# Changing a minibinder against the nitrite reductase small subunit

The target was the small subunit of nitrite reductase (NADH) from Gammaproteobacteria.

Target sequence: MAAKFQKICQLDDIIPGTGVCALVNGEQVAVFRPRENDEVFAISNRDPFANSNVLSRGLTGEHQGELWVASPLKKQHFNLVTGACMEDERFNVKTYKVRVANGHVEISA

Starting binder: RTLFDRLSKDGESEDETMDRIWRRIDRAFKEKGIDVEEYLLKPPPEIDKNDPFRQFMKSLYEEYR

Predicted starting complex, target first:
């Protein structure tokens, strides 16, 4: 059940440094490729502070080894690994299992 | 290196870099007659090669590879 992965896109559909949005089992999932390699991360696309599905369009960065995305509307940073809001640990976003297999990005929801 | 790191300038804070990048995005969208904040609130697109945000980010990536 938890190990069933769905193909979302090709890895090269995601420009390094950016993210895309995919609908996975009725949920909007933001999938990020923060570096020029095959590392990908998946979190909910919903910014809980703006109550809007915008996170896939946030800028991604790294601070002291922690990868983040910053909301394009409210500027809060979300850790791409844990989903935690870096400004306020009481808030977080759902994270999803994601992998690259045979050049495709796959998500288990 | 992340794209944000490549776009950073010596002496800039993260907030200053973020503001500078978003000003570039806003200016590029205004030249096309698009309000960037209104655009961001539309339903998220499927992957679309003609999406103006994707095209802008691709140009940034290529500029700072």
């Amino acid at each position: 059940m938890a190990a069933k992965f769905q193909k979302i896109c090709q890895l090269d559909d995601i420009i390094p440094g950016t993210g895309v949005c995919a609908l996975v089992n009725g949920e909007q999932v933001a999938v990020f490729r923060p570096r020029e390699n095959d590392e990908v991360f998946a979190i909910s696309n919903r910014d809980p502070f703006a109550n809007s599905n915008v996170l896939s369009r946030g800028l991604t960065g790294e601070h002291q080894g922690e990868l983040w995305v910053a909301s394009p509307l409210k500027k809060q940073h979300f850790n791409l690994v844990t989903g935690a809001c870096m400004e306020d640990e009481r808030f977080n976003v759902k994270t999803y299992k994601v992998r690259v297999a045979n050049g495709h990005v796959e998500i288990s929801a | 290196r992340t794209l944000f790191d490549r776009l950073s300038k010596d002496g800039e804070s993260e907030d200053e870099t973020m503001d500078r990048i978003w000003r570039r995005i806003d200016r590029a969208f205004k030249e096309k007659g698009i309000d960037v904040e209104e655009y961001l609130l539309k339903p998220p697109p499927e992957i679309d090669k003609n999406d103006p945000f994707r095209q802008f980010m691709k140009s940034l990536y290529e500029e700072y590879r």

Every structure and outcome described here was predicted by computation, and none was measured.

## Trial 1

Changing binder Asp51 to Asn gave a design that scored below the start. This loop aspartate had formed a salt bridge with target Arg57, whereas the similarly sized but neutral asparagine made no lasting contact. Losing the charge probably outweighed the gains nearby, including a salt bridge from binder Lys49 to target Asp13. Asp51 was retained.

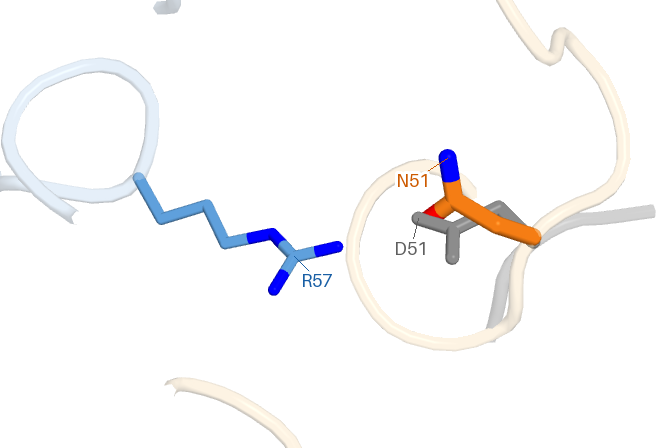
Binder Asp51 to Asn beside target Arg57, with the old side chain gray, the new one orange and the target blue. These views use one predicted model apiece and draw its polar contacts as dashes; some don't hold up in repeat predictions, and the text doesn't count them.

## Trial 2

With Met18 to Arg, Phe53 to Asp and Tyr61 to Ser, the binder was predicted to bind far worse than the start. On the target, the methionine had touched Leu59, Trp68 and Ala70, the phenylalanine Arg57, and the tyrosine Ile15, Pro16 and Glu36. The variant could not be placed reliably, perhaps because so much nonpolar surface vanished at once, and it was discarded.

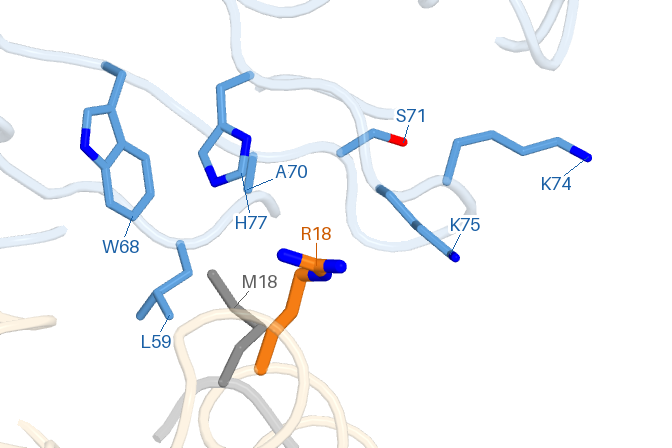
Binder Met18 to Arg near target Leu59, Trp68, Ala70 and Lys75.

## Trial 3

Binder Asp5 to Glu, in helix 1, scored about level with the start. The longer side chain reached target Glu62 and hydrogen bonded to its backbone, but the like charges remained close, possibly offsetting the benefit. The change was not kept.

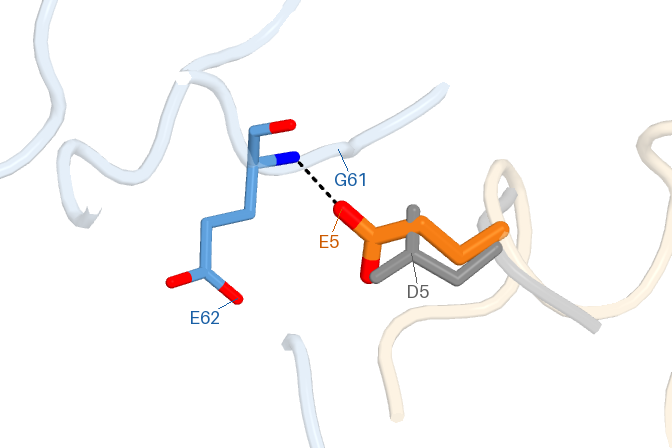
Binder Asp5 to Glu beside target Gly61 and Glu62.

## Trial 4

Binder Met18 to Glu and Pro44 to Asn together outperformed the start in silico. On helix 2, Glu18 gave up methionine's contacts with target Trp68 and Ala70, stayed against Leu59 and hydrogen bonded to His77. Binder Glu14 switched from target His77 to His63, while the new loop asparagine only grazed the target. Giving each glutamate its own histidine may have helped, although neither change was tested alone. Both were carried forward.

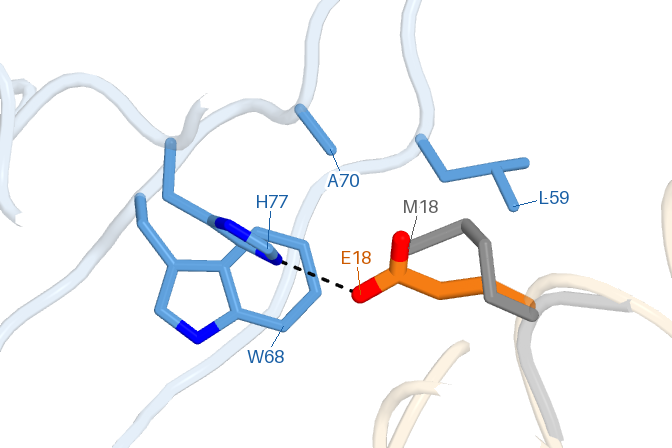
Binder Met18 to Glu among target Leu59, Trp68, Ala70 and His77.

## Trial 5

The binder changes Thr2 to Ile, Met57 to Leu and Tyr61 to Arg scored below the best design so far and were dropped. Ile2 added contacts with target Arg35 and Glu62, and Leu57 still met target Thr18. Arg61 formed a salt bridge with target Glu36 but lost Ile15, so the missing aromatic ring was one possible cost.

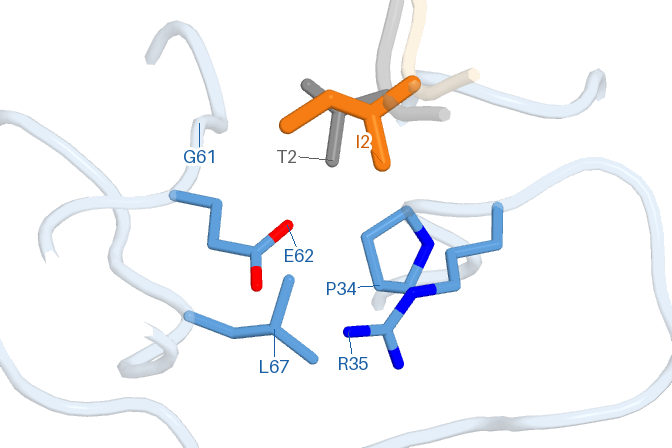
Binder Thr2 to Ile near target Arg35, Gly61 and Glu62.

## Trial 6

Binder Glu14 to Phe with Glu18 to Ala was disfavored by the calculation. Phe14 spread over a target patch including Leu59, Ala70 and His77, while Ala18 scarcely reached Leu59. The glutamates' hydrogen bonds to the target histidines disappeared, and the added nonpolar contact apparently did not compensate. Both glutamates stayed.

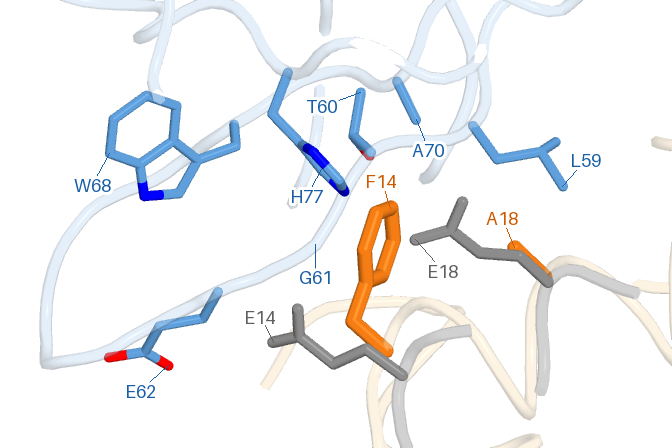
Binder Glu14 to Phe and Glu18 to Ala near target Leu59, Trp68, Ala70 and His77.

## Trial 7

After Leu40 to His and Lys58 to Val, the binder was predicted to bind worse, and neither change was kept. His40, on helix 3, preserved leucine's contacts with target Arg57, Pro72 and Leu73, and Val58 still touched target Ile15. The contacts did not clearly explain the decline, though polar histidine may suit that largely nonpolar patch less well.

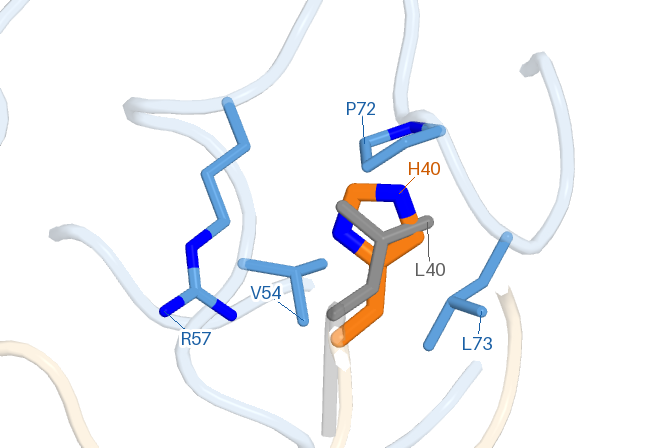
Binder Leu40 to His beside target Arg57, Pro72 and Leu73.

## Trial 8

Binder Arg6 to Met and Tyr39 to Trp underperformed in silico. Met6 lost the salt bridge to target Glu36. Trp39 still lay against target Arg57 and bonded to it through the binder backbone, but lacked the hydrogen bond from tyrosine's hydroxyl. The effects could not be separated, and both changes were dropped.

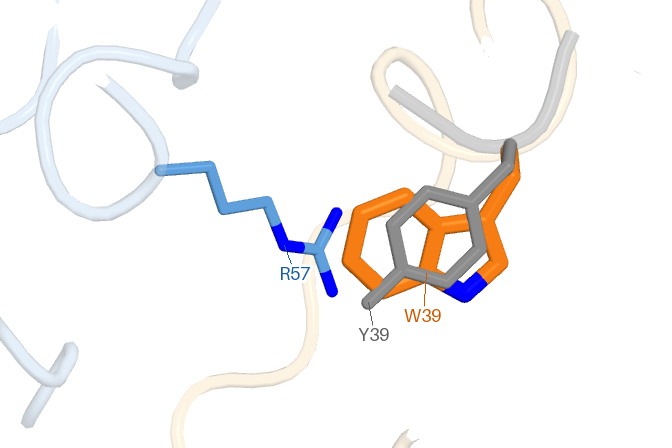
Binder Tyr39 to Trp beside target Arg57.

## Trial 9

Changing binder Glu14 to Leu, Lys42 to Ser and Tyr61 to Leu left predicted binding about the same. Leu14 exchanged target His63 for Trp68, position 42 stayed peripheral, and Leu61 held only target Pro16. New contacts, including binder Met57 against target Leu59, may have balanced the losses. None of the changes was adopted.

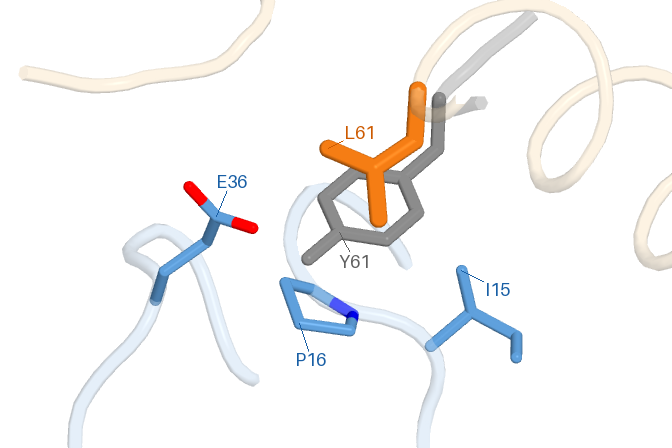
Binder Tyr61 to Leu near target Ile15, Pro16 and Glu36.

## Trial 10

Binder Glu37 to Met scored on a par with the best design so far and was not kept. From helix 3, methionine settled against target Leu73, which glutamate had only brushed. This extra nonpolar contact brought no evident advantage.

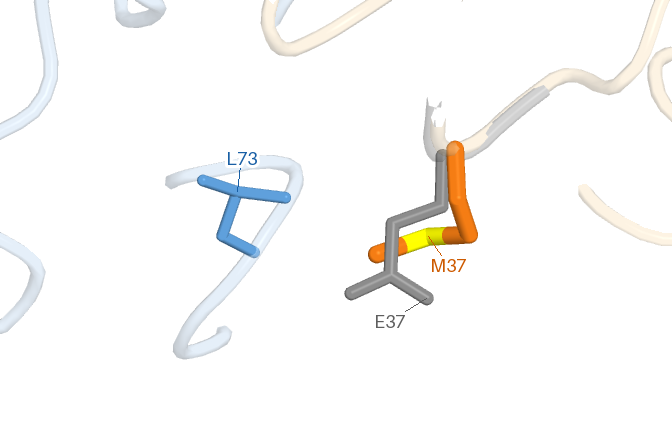
Binder Glu37 to Met beside target Leu73.

## Trial 11

Binder Phe53 to Leu, on helix 4, was favored by the calculation and carried forward. Both side chains rested against target Arg57, so the contacts did not explain the gain. The smaller leucine may simply have fitted better beside the arginine.

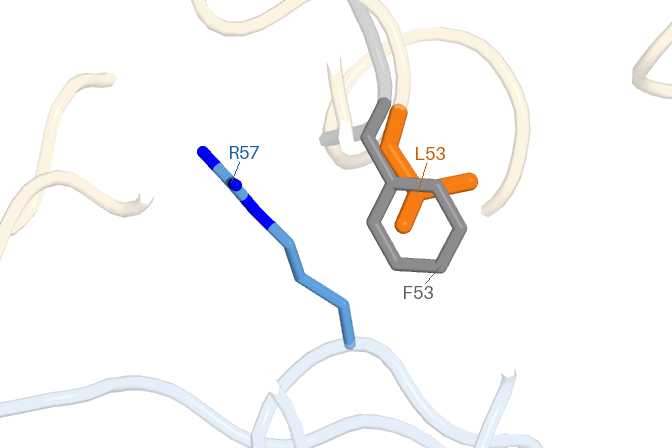
Binder Phe53 to Leu beside target Arg57.

## Trial 12

A binder carrying Glu14 to Gln, Asp15 to Tyr and Tyr61 to Trp scored below the best design so far. Gln14 left target His63 for Trp68 and His77, and Tyr15 also met that last histidine. Trp61 covered the same target residues as tyrosine but hydrogen bonded to the Pro16 backbone instead of Glu36. These exchanges of polar partners may have been costly, and the variant was set aside.

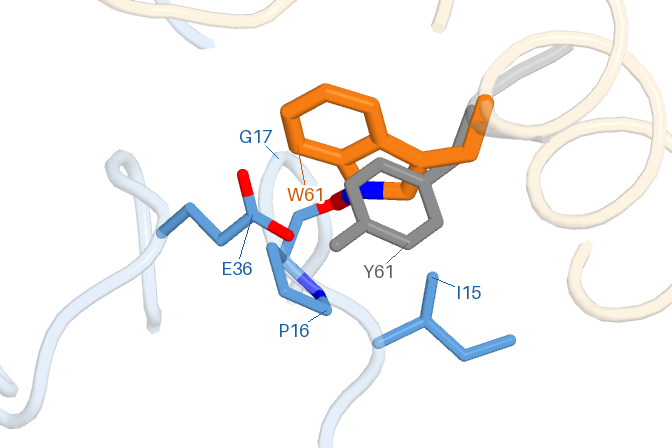
Binder Tyr61 to Trp near target Ile15, Pro16 and Glu36.

## Trial 13

Binder Ile21 to Met, Tyr39 to Gln and Tyr61 to Val underperformed by a wide margin in silico. Met21 hardly reached target Leu59, Gln39 retained only its backbone hydrogen bond to target Arg57, and Val61 lost target Pro16 and Glu36. Thinning contact across several helices at once probably caused the large drop. All were discarded.

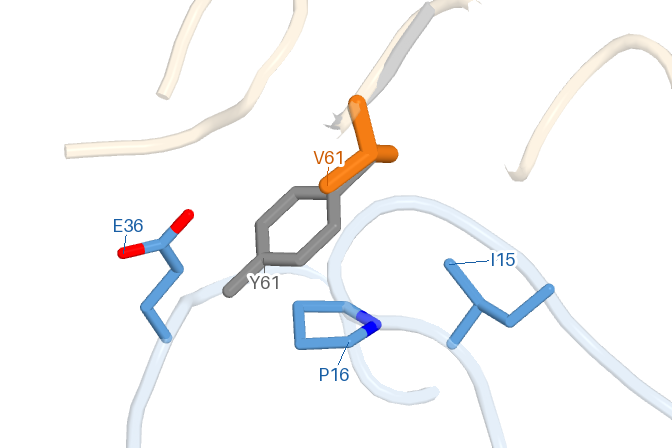
Binder Tyr61 to Val near target Ile15, Pro16 and Glu36.

## Trial 14

With Glu14 to Val, Ile47 to Val and Arg54 to Tyr, the binder was predicted to bind better. Val14 left target His63 to lie against Trp68, while Val47 preserved contact with target Cys9 and Val20. Tyr54 kept arginine's hydrogen bond to the target Asp13 backbone and its contact with Ile15, and also leaned on Asp13.

Binder Pro45 and Glu46 gained backbone-to-backbone hydrogen bonds with target Leu23 and Cys21, respectively. The smaller Val47 may have let this loop settle closer, but no change was isolated. All three were carried forward.

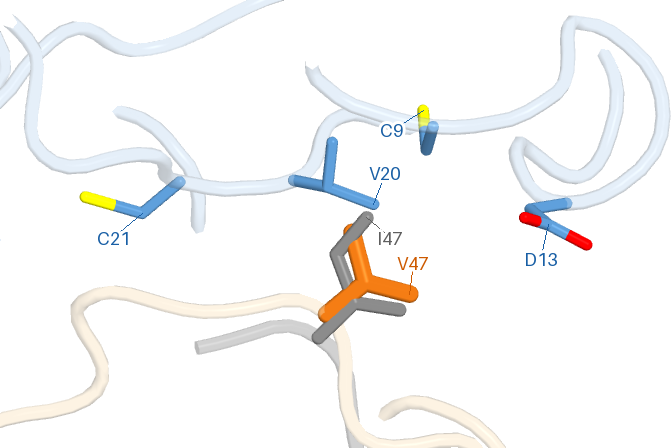
Binder Ile47 to Val among target Cys9, Asp13, Val20 and Cys21.

## Trial 15

Binder Glu18 to Asn and Leu53 to Glu scored far below the best design so far and were dropped. The shorter Asn18 lost the hydrogen bond to target His77 and most contact with Leu59. Glu53 gained a salt bridge to target Arg57, but binder Tyr39 lost its backbone bond to that arginine, suggesting that the new charge pair disturbed its neighbors.

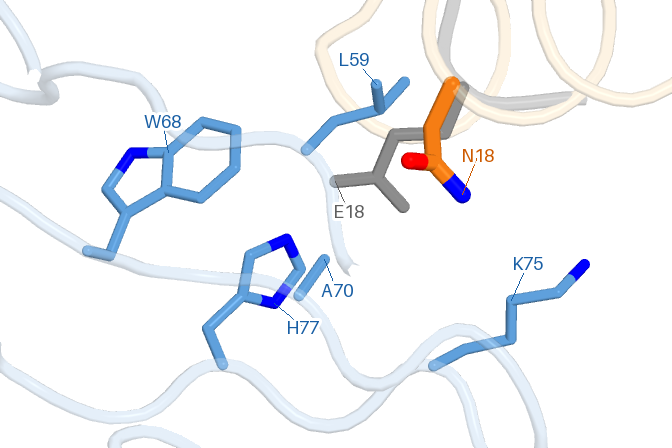
Binder Glu18 to Asn near target Leu59, Ala70, Lys75 and His77.

## Trial 16

The binder changes Thr2 to Arg, Ser13 to Thr and Glu46 to Pro were disfavored by the calculation. Arg2 paired with target Glu62 but approached the like-charged Arg35, and Thr13 stayed clear of the target. Proline has no backbone NH to donate, which may explain why the loop lost its hydrogen bonds to target Cys21 and, indirectly, Leu23. None was kept.

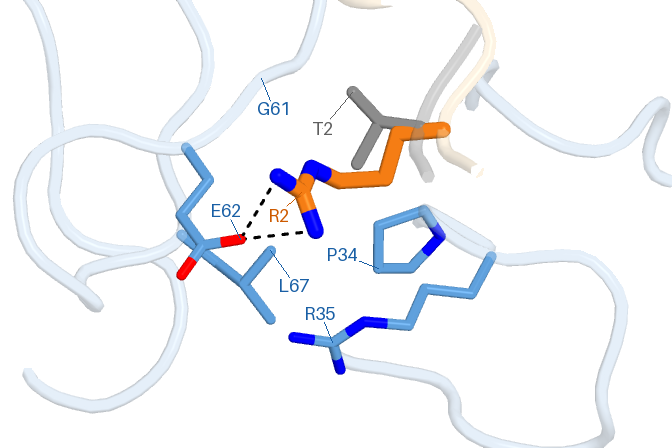
Binder Thr2 to Arg near target Arg35 and Glu62.

## Trial 17

Changing Leu3 to Phe, Leu40 to Tyr and Lys42 to Arg gave a binder predicted to bind far worse. Phe3 engaged target Pro16, Gly17 and Pro34, and positions 40 and 42 kept their partners. Elsewhere, binder Glu18 lost target Leu59 and binder Glu46 lost its bond to target Cys21. The larger side chains may have strained the overall fit, and they were not adopted.

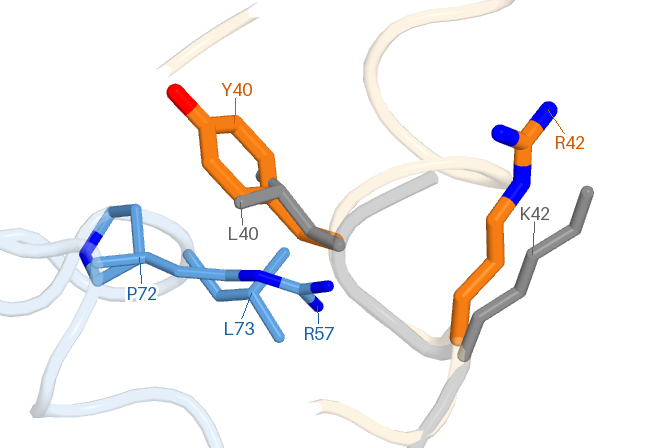
Binder Leu40 to Tyr and Lys42 to Arg near target Arg57, Pro72 and Leu73.

## Trial 18

Binder Leu40 to Glu with Lys42 to Asp was strongly disfavored by the calculation and discarded. Neither acid paired with target Arg57. Instead the binder shifted, losing its backbone hydrogen bonds to that arginine from positions 39, 40 and 42. Leucine's nonpolar contact with target Pro72 and Leu73 had probably helped seat this segment.

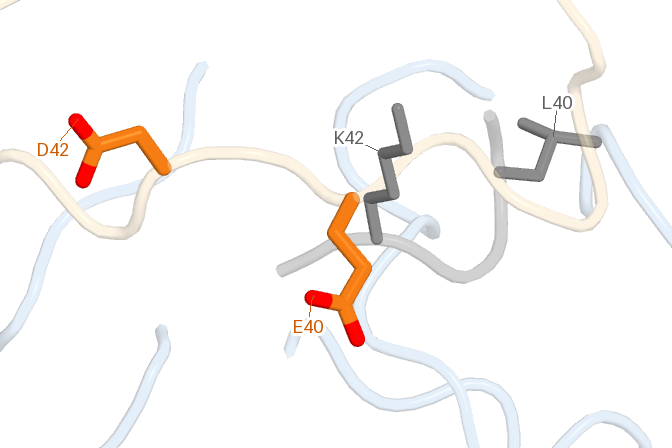
Binder Leu40 to Glu and Lys42 to Asp, with the old binder superimposed on the new pose and no target residue near enough to draw.

## Trial 19

Binder Val14 to Arg and Tyr39 to Asp roughly matched the best design so far in silico. Arg14 kept target Trp68 and added His63 and His77, while Asp39 replaced ring contact with a salt bridge to target Arg57. Losses elsewhere, including the bond from binder Glu46 to target Cys21, may have cancelled these gains. Neither change was kept.

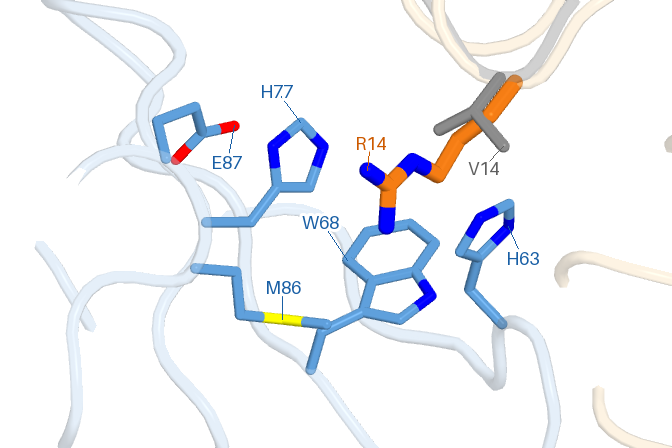
Binder Val14 to Arg near target His63, Trp68 and His77.

## The final design and what the predictions favor

The best design overall came from trial 14 and was predicted to bind far better than the start, with a confidently modelled interface. It carried Glu14 to Val, Met18 to Glu, Pro44 to Asn, Ile47 to Val, Phe53 to Leu and Arg54 to Tyr.

Final binder: RTLFDRLSKDGESVDETEDRIWRRIDRAFKEKGIDVEEYLLKPNPEVDKNDPLYQFMKSLYEEYR

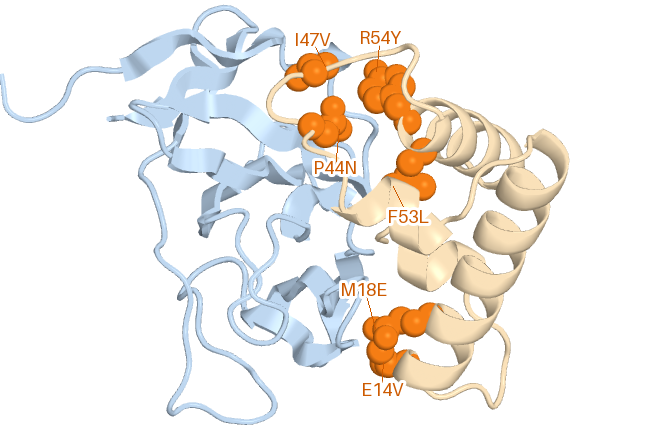
The final complex, with the target pale blue, the binder pale orange and side chains that differ from the start as orange spheres.

Around target Arg57, Pro72 and Leu73, the predictions favor leucines at binder positions 40 and 53, with backbone hydrogen bonds to the arginine. They also prefer Asp to Asn at binder position 51, although its salt bridge was not among the final contacts.

At target Leu59, Trp68 and His77, they favor nonpolar contact from binder Phe4, Val14, Ile21 and Trp22, with Glu18 long enough to reach the histidine. Position 14 appeared fairly tolerant. Along target Asp13, Ile15, Pro16 and Glu36, they favor binder Tyr54 and Tyr61, which combine a ring with hydrogen bonding. The favored binder loop carries a compact Val47 and pairs its backbone with target Cys21 and Leu23.

The predictions argue against polar or bulky residues at binder position 40, acids at 53, short side chains or arginine at 18, and proline at 46. These warnings remain tentative because each came from combined changes. A new contact or salt bridge was seldom enough when existing ones were lost in exchange.